The target is a DUF5640 domain-containing protein from Idiomarinaceae, and the sequence used here may be one domain of it. Its binding site combines strands and loops, with aliphatic, aromatic and methionine side chains set among polar and acidic ones.

Target sequence: MKSYNYLLMAAVSLFGLSACSDGPGELEGKWQIDNAIFKSTVIYRDGEEETMGIISPVSYRHEGNDVYVTYESGLMEGHTIRYTQVNTDEFQFEGGTLKRIE

Starting minibinder, 92 residues: SSVSAFILVANAELLQLMRDVDDIVENGGSDARIRATDSGLVSAQGDVQAVFDMVERELEAAGSSEKLEAWLKVLRKFLKAIRETLFRLRNQ

Modelled complex:
Amino acid sequence: MKSYNYLLMAAVSLFGLSACSDGPGELEGKWQIDNAIFKSTVIYRDGEEETMGIISPVSYRHEGNDVYVTYESGLMEGHTIRYTQVNTDEFQFEGGTLKRIE
Amino acid sequence: SSVSAFILVANAELLQLMRDVDDIVENGGSDARIRATDSGLVSAQGDVQAVFDMVERELEAAGSSEKLEAWLKVLRKFLKAIRETLFRLRNQ
């Protein structure tokens, strides 16, 4: 009676913590940032963004075809970027286009 | 607006420069590396200041905008970080 309920509570707590945040969804992967000035690469993973070898913790919120990426630490903490999906391999944002590499 | 793309790329560039300064301060660096890092920080400072001034003018014209204020907040953090990082590099 006692030990089995404790294990279930511990397991639920662990999964509950993991299940509280959204993943990147269709934004997951490696993308070329394409704009008029230069090209750069960004990678979105669960809870993370990687740019120029720098990994930054992020959170994701999905709203229709939009994915909102919010920085959870660093210089951009609290800053949010809105990406709008155009197709499987392309998102648009105010700064240009993400074109899927991987 | 190109401000969003600038912020994204400038953040990564600035963090890389800050890592370079951390390494130089901790482990030493060649004169060439120190000069290149200093030059990169000065260039970033000029670019961020120009974008900051442009966004500030846009906000004044708009009267109020949560988006423009959010951009100014980030750009101000960039300028502060650049100033502090330059100080560390030049006094290492």
């Amino acid at each position: 009676m006692k030990s089995y309920n404790y294990l279930l509570m511990a397991a639920v707590s662990l999964f509950g913590l993991s299940a509280c945040s959204d993943g990147p969804g269709e934004l997951e992967g490696k993308w070329q940032i394409d704009n008029a000035i230069f090209k750069s690469t960004v990678i979105y993973r669960d809870g993370e963004e990687e740019t120029m070898g720098i990994i930054s913790p992020v959170s994701y919120r999905h709203e229709g075809n939009d994915v909102y990426v919010t920085y959870e630490s660093g210089l951009m903490e609290g800053h949010t970027i809105r990406y709008t999906q155009v197709n499987t391999d392309e998102f648009q944002f105010e700064g240009g286009t993400l074109k899927r590499i991987e | 607006s190109s401000v969003s793309a600038f912020i994204l790329v400038a953040n990564a560039e600035l963090l890389q420069l800050m890592r370079d300064v951390d390494d130089i301060v901790e482990n030493g660096g060649s004169d060439a590396r120190i000069r290149a890092t200093d030059s990169g920080l000065v260039s970033a400072q000029g670019d961020v200041q120009a974008v900051f001034d442009m966004v500030e003018r846009e906000l004044e014209a708009a009267g109020s905008s949560e988006k423009l204020e959010a951009w100014l907040k980030v750009l101000r953090k960039f300028l502060k970080a650049i100033r502090e990082t330059l100080f560390r590099l030049r006094n290492q």

All structures and binding effects described here come from computational prediction, and none has been measured in a laboratory.

The binder starts with helices 1 and 3 against the site. Helix 1 lies along target Phe38, Thr51, Met52, Ile54, Leu75, Met76, Glu94 and Gly95, while helix 3 meets target Leu75, Met76, His79 and Glu94. Each round makes one mutation in the incumbent, the best design so far, and compares the variant with it.

## Round 1: position 78

With the mutation of phenylalanine 78 to isoleucine in place, the binder is predicted to engage the target far worse than the incumbent does. Phe78, on binder helix 3, rests against target Leu75 and Met76, whereas the variant cannot be placed reliably. Isoleucine is still hydrophobic, so the loss probably reflects its shorter reach and the absence of a flat ring. The starting design stays.

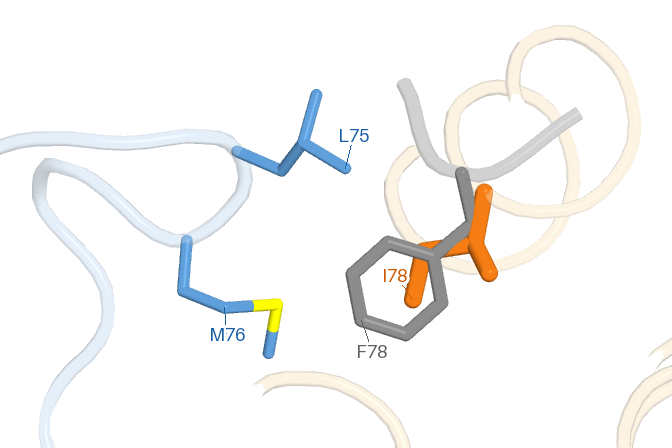
Phenylalanine 78 to isoleucine beside target Leu75 and Met76, with the old side chain in gray, the new one in orange and target residues in blue. The close-ups each come from a single predicted structure, whose polar contacts are dashed; the text follows the consensus of the predictions, so the two can differ.

## Round 2: position 8

Mutating leucine 8 to alanine brings a large predicted loss in complex formation. Leu8, on binder helix 1, only grazes a mostly hydrophobic patch formed by target Ile33, Glu49, Tyr71, Ile81, Tyr83 and Phe93. With alanine, no dependable binding arrangement emerges. Even a loosely fitting leucine seems to fill space that a methyl group leaves empty, and Leu8 is kept.

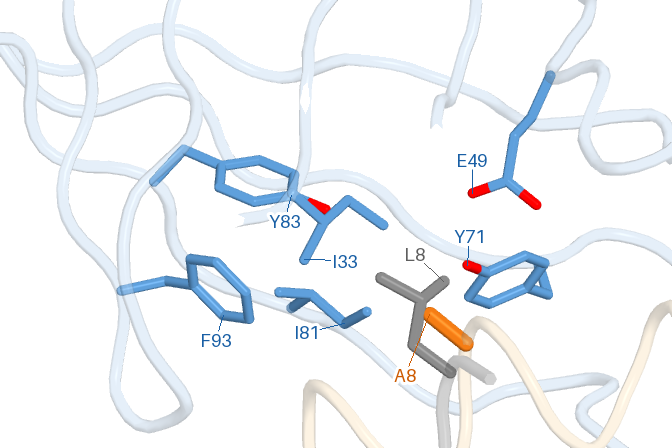
Leucine 8 to alanine, with target Ile33, Glu49, Tyr71, Ile81, Tyr83 and Phe93.

## Round 3: position 19

The arginine 19 to lysine variant has an estimated affinity close to the incumbent's. Arg19, on binder helix 1, leans on target Ile54, while lysine keeps the positive charge but makes no lasting contact. The arginine contact therefore appears to contribute little. The incumbent is unchanged.

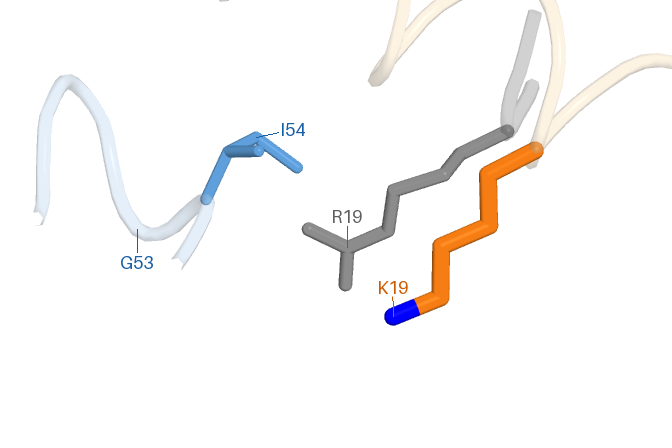
Arginine 19 to lysine, near target Gly53 and Ile54.

## Round 4: position 18

Following the mutation of methionine 18 to arginine, the modelled complex shows severely impaired binding. Both side chains merely brush target Leu75 from binder helix 1. Elsewhere in the binder, Leu15 loses its packing against that leucine and Lys77 gains a contact with it. A charge may be unwelcome beside this hydrophobic spot, or methionine may support the binder's own fold, but the small contact changes do not explain so large a loss. Met18 stays.

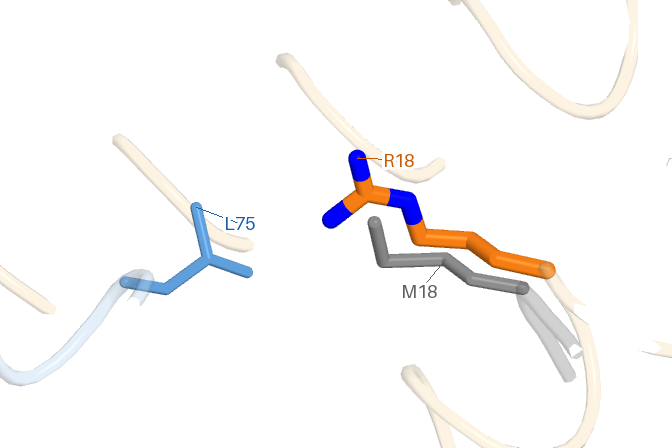
Methionine 18 to arginine, next to target Leu75.

## Round 5: position 8

With leucine 8 changed to glutamine, predicted engagement is far weaker than for the incumbent. The leucine's light contacts around target Ile33, Ile81 and Phe93 give way to a complex of uncertain geometry. Glutamine is roughly as large as leucine, so volume alone seems insufficient. Its amide would probably have to shed water without finding good hydrogen-bond partners. The mutation is dropped.

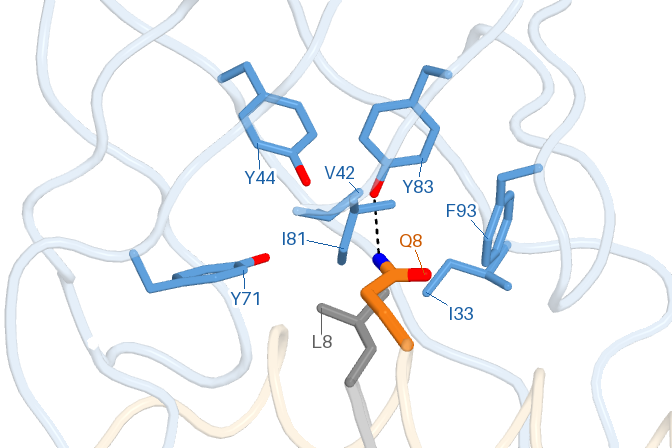
Leucine 8 to glutamine, among target Ile33, Val42, Tyr44, Tyr71, Ile81, Tyr83 and Phe93.

## Round 6: position 78

The computed consequence of mutating phenylalanine 78 to serine is a large loss of binding. The ring that covers target Leu75 and Met76 is gone, and the binder has no trustworthy placement. Small, polar serine offers little surface to these side chains, which fits the need for nonpolar bulk and reach inferred from isoleucine. Phe78 remains.

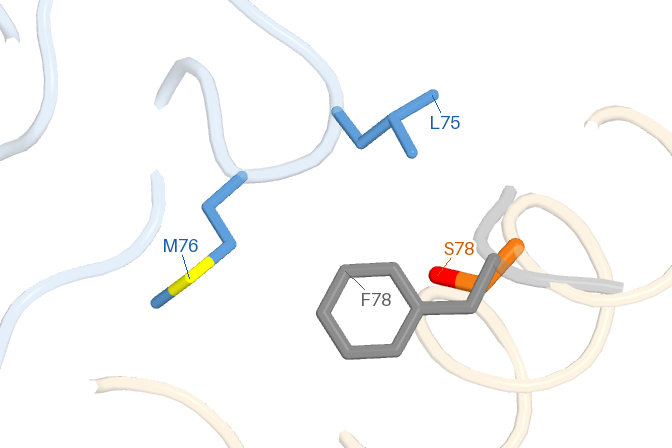
Phenylalanine 78 to serine, with target Leu75 and Met76.

## Round 7: position 8

The affinity of the leucine 8 to isoleucine variant is estimated to be far higher than the incumbent's. Where leucine only skims the patch, isoleucine packs against target Ile33, Thr51 and Ile81, all on strands. The two residues are isomers, so the likely cause is shape: isoleucine branches nearer the backbone and seems to put its bulk where the target can meet it.

The gain comes even though binder Ser1 loses its backbone hydrogen bond with target Glu94 and binder Leu15 loses its packing on target Leu75. The Ile8 design becomes the incumbent.

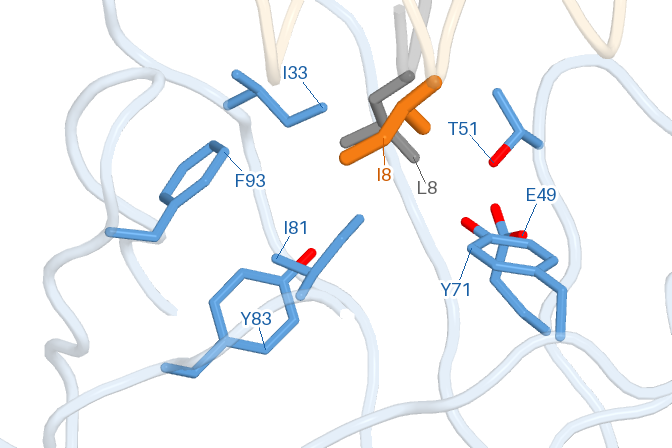
Leucine 8 to isoleucine, among target Ile33, Glu49, Thr51, Tyr71, Ile81, Tyr83 and Phe93.

## Round 8: position 8

After the mutation of isoleucine 8 to valine, predicted binding falls sharply. Firm packing on target Ile33, Thr51 and Ile81 fades to glancing contact with those residues and with Glu49 and Tyr71. Valine has the same early branch but is one carbon smaller, which suggests that the fit needs length as well as branching. Ile8 is retained.

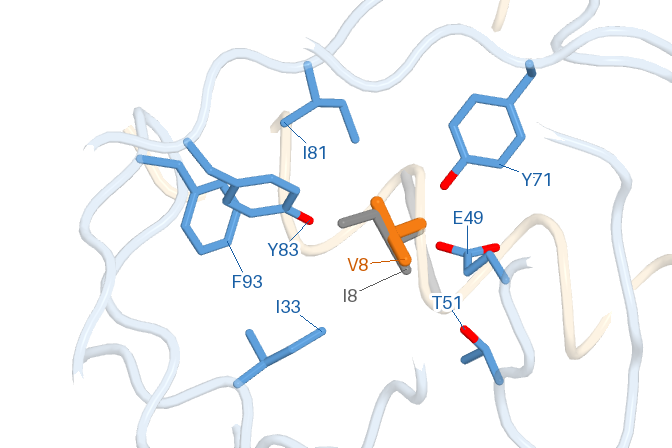
Isoleucine 8 to valine, among target Ile33, Glu49, Thr51, Tyr71, Ile81, Tyr83 and Phe93.

## Round 9: position 78

With phenylalanine 78 mutated to isoleucine, now alongside Ile8, the target is expected to be engaged far worse than by the incumbent. As in round 1, removing the ring from target Leu75 and Met76 leaves the binding geometry unresolved. Better packing on helix 1 apparently cannot make up for this change on helix 3, and the incumbent stands.

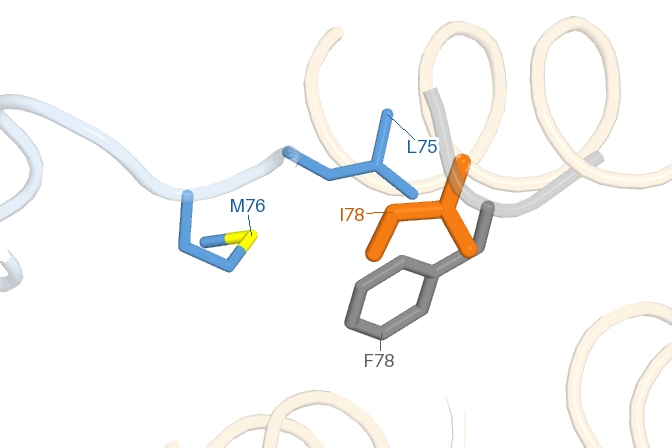
Phenylalanine 78 to isoleucine, shown with target Leu75 and Met76.

## Round 10: position 7

Mutating isoleucine 7 to leucine yields a predicted gain in complex formation. Ile7, on binder helix 1, sits against target Met76, and leucine keeps that contact while also reaching target His79. Branching farther from the backbone may let it span both, and leucine's greater preference for helices may help. The favored isomer is thus the opposite of the one at neighboring position 8. The design with Leu7 and Ile8 becomes the incumbent.

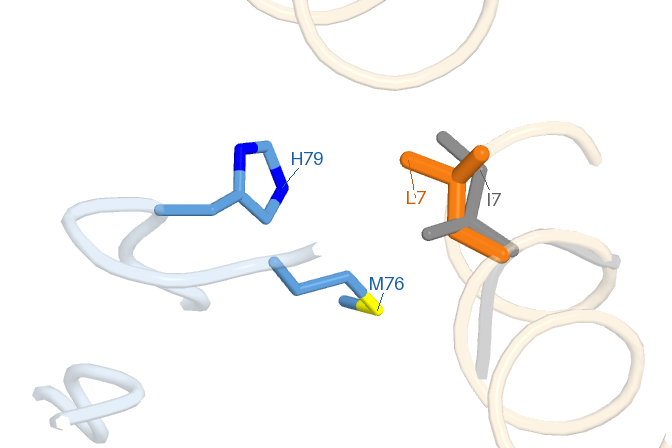
Isoleucine 7 to leucine, beside target Met76 and His79.

## Round 11: position 92

For the glutamine 92 to histidine variant, estimated affinity is about level with the incumbent's. This is the binder's C-terminal residue, and neither side chain holds a contact with the target. Binder Glu13 picks up packing against target Met52, with no evident benefit. The mutation is not carried forward.

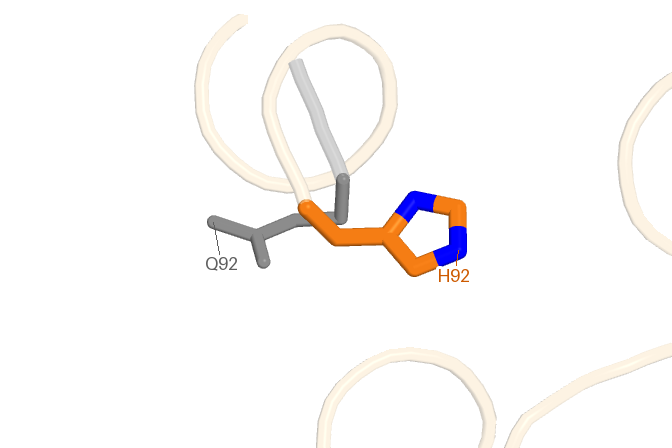
Glutamine 92 to histidine, with no target residue near enough to draw.

## Round 12: position 78

Following the change of phenylalanine 78 to aspartate, computed binding is greatly weakened. The ring's contact with target Leu75 and Met76 is removed, and no reliable complex takes shape. A short, charged side chain is probably a poor partner for these nonpolar residues, since it covers little of them and is costly to take out of water. Phe78 is kept.

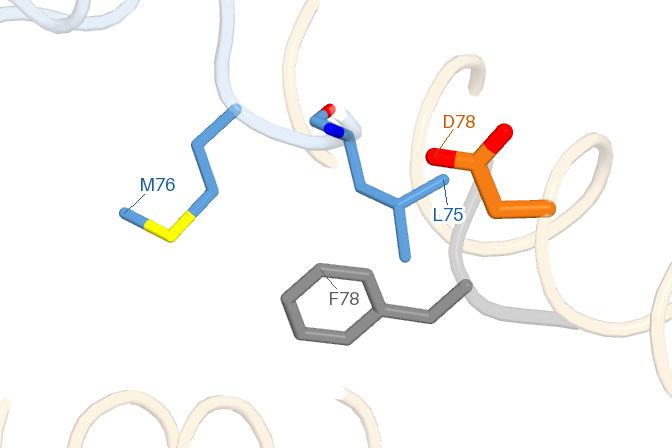
Phenylalanine 78 to aspartate, with the variant overlaid on the incumbent's pose beside target Leu75 and Met76.

## Round 13: position 78

With the mutation of phenylalanine 78 to glutamate in place, modelled engagement is far poorer than the incumbent's. Glutamate is longer than aspartate but still offers a carboxylate where the ring meets target Leu75 and Met76, and the binder's placement is again uncertain. Because isoleucine and serine also lose heavily, the missing ring is a likelier common cause than charge. The incumbent holds.

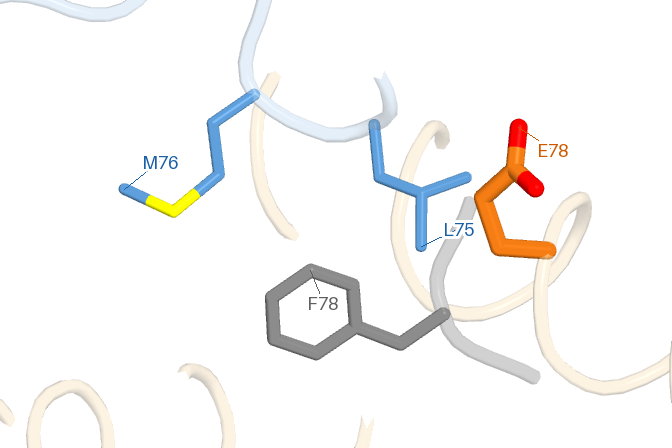
Phenylalanine 78 to glutamate, with the variant overlaid on the incumbent's pose beside target Leu75 and Met76.

## Round 14: position 1

Mutating serine 1 to glutamate makes essentially no predicted difference to complex formation. At the binder's N-terminus, serine lightly touches target Glu94 and Gly95, whereas glutamate lies against target Ile37. Binder Ser2 gains a hydrogen bond to the backbone of target Glu94 and packs against target Gly95, a contact that binder Ala5 gives up. The terminus seems to trade one set of contacts for another of similar worth. Ser1 stays.

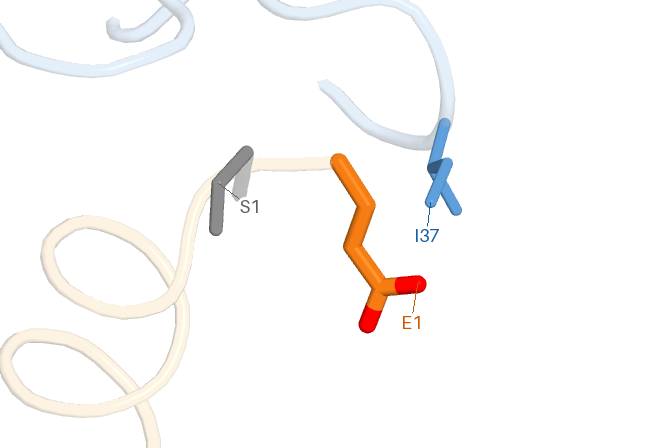
Serine 1 to glutamate near target Ile37, with the old binder overlaid on the new pose.

## Round 15: position 7

The leucine 7 to lysine variant's affinity is estimated to be far below the incumbent's. Leu7 spans target Met76 and His79, while the lysine variant has no well-defined position on the target. Both branched hydrophobic residues support a complex here, so a flexible chain ending in a charge probably fits poorly and resists burial. Leu7 is retained.

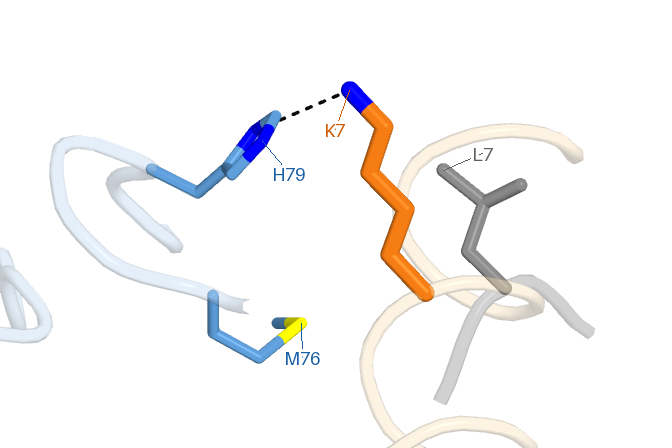
Leucine 7 to lysine, beside target Met76 and His79.

## Round 16: position 5

Following the mutation of alanine 5 to isoleucine, the modelled complex shows weaker binding. Ala5, on binder helix 1, nestles against target Phe38, Phe93 and Gly95. Isoleucine keeps both phenylalanines, adds target Ile33 and Asn35, and no longer packs on Gly95, which instead forms a backbone hydrogen bond with binder Ser1. Despite the new contacts, the extra bulk may disturb how the helix sits, or isoleucine may suit the helix less well than alanine. Ala5 is kept.

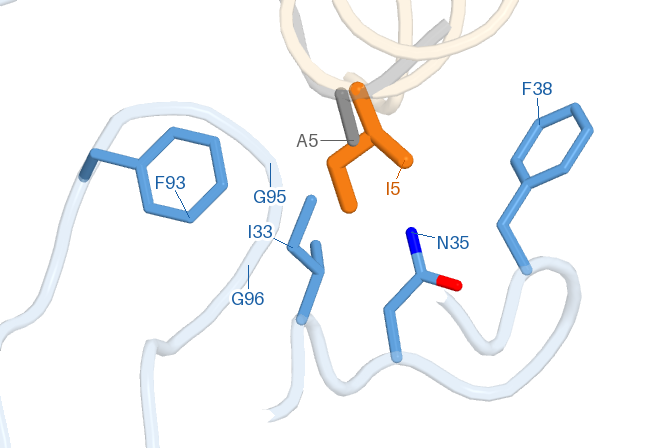
Alanine 5 to isoleucine, among target Ile33, Asn35, Phe38, Phe93, Gly95 and Gly96.

## Final design and target preferences

The best design carries two mutations, leucine 8 to isoleucine and isoleucine 7 to leucine. It is predicted to bind far better than the start, and its interface is modelled with confidence.

Final sequence: SSVSAFLIVANAELLQLMRDVDDIVENGGSDARIRATDSGLVSAQGDVQAVFDMVERELEAAGSSEKLEAWLKVLRKFLKAIRETLFRLRNQ

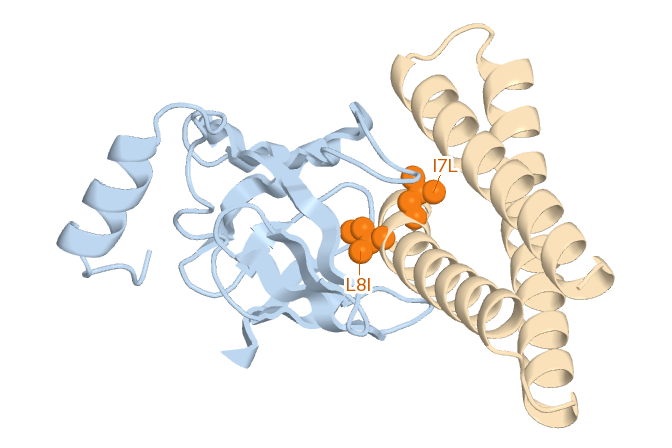
The whole final complex, with the target in pale blue, the binder in pale orange and the side chains that differ from the start as orange spheres.

The predictions favor closely fitted hydrophobic side chains at binder positions 7, 8 and 78. Of the residues tried, position 8 does best with isoleucine against target Ile33, Thr51 and Ile81. Position 7 does best with leucine across target Met76 and His79, and position 78 with phenylalanine over target Leu75 and Met76. Small alanine is preferred to isoleucine at position 5, and methionine to arginine at position 18.

The modelled interface also has binder Leu14 and Ala81 on target Leu75, and binder Lys67 in a salt bridge with target Glu94, although no round tests their importance. The mutations at binder positions 1, 19 and 92 have little predicted effect.

The predictions argue against a positive charge at position 7 or 18, a smaller or polar residue at 8, added bulk at 5, and an aliphatic, small polar or acidic replacement for the ring at 78. On this target, even the position of a branch within a side chain can change predicted binding substantially.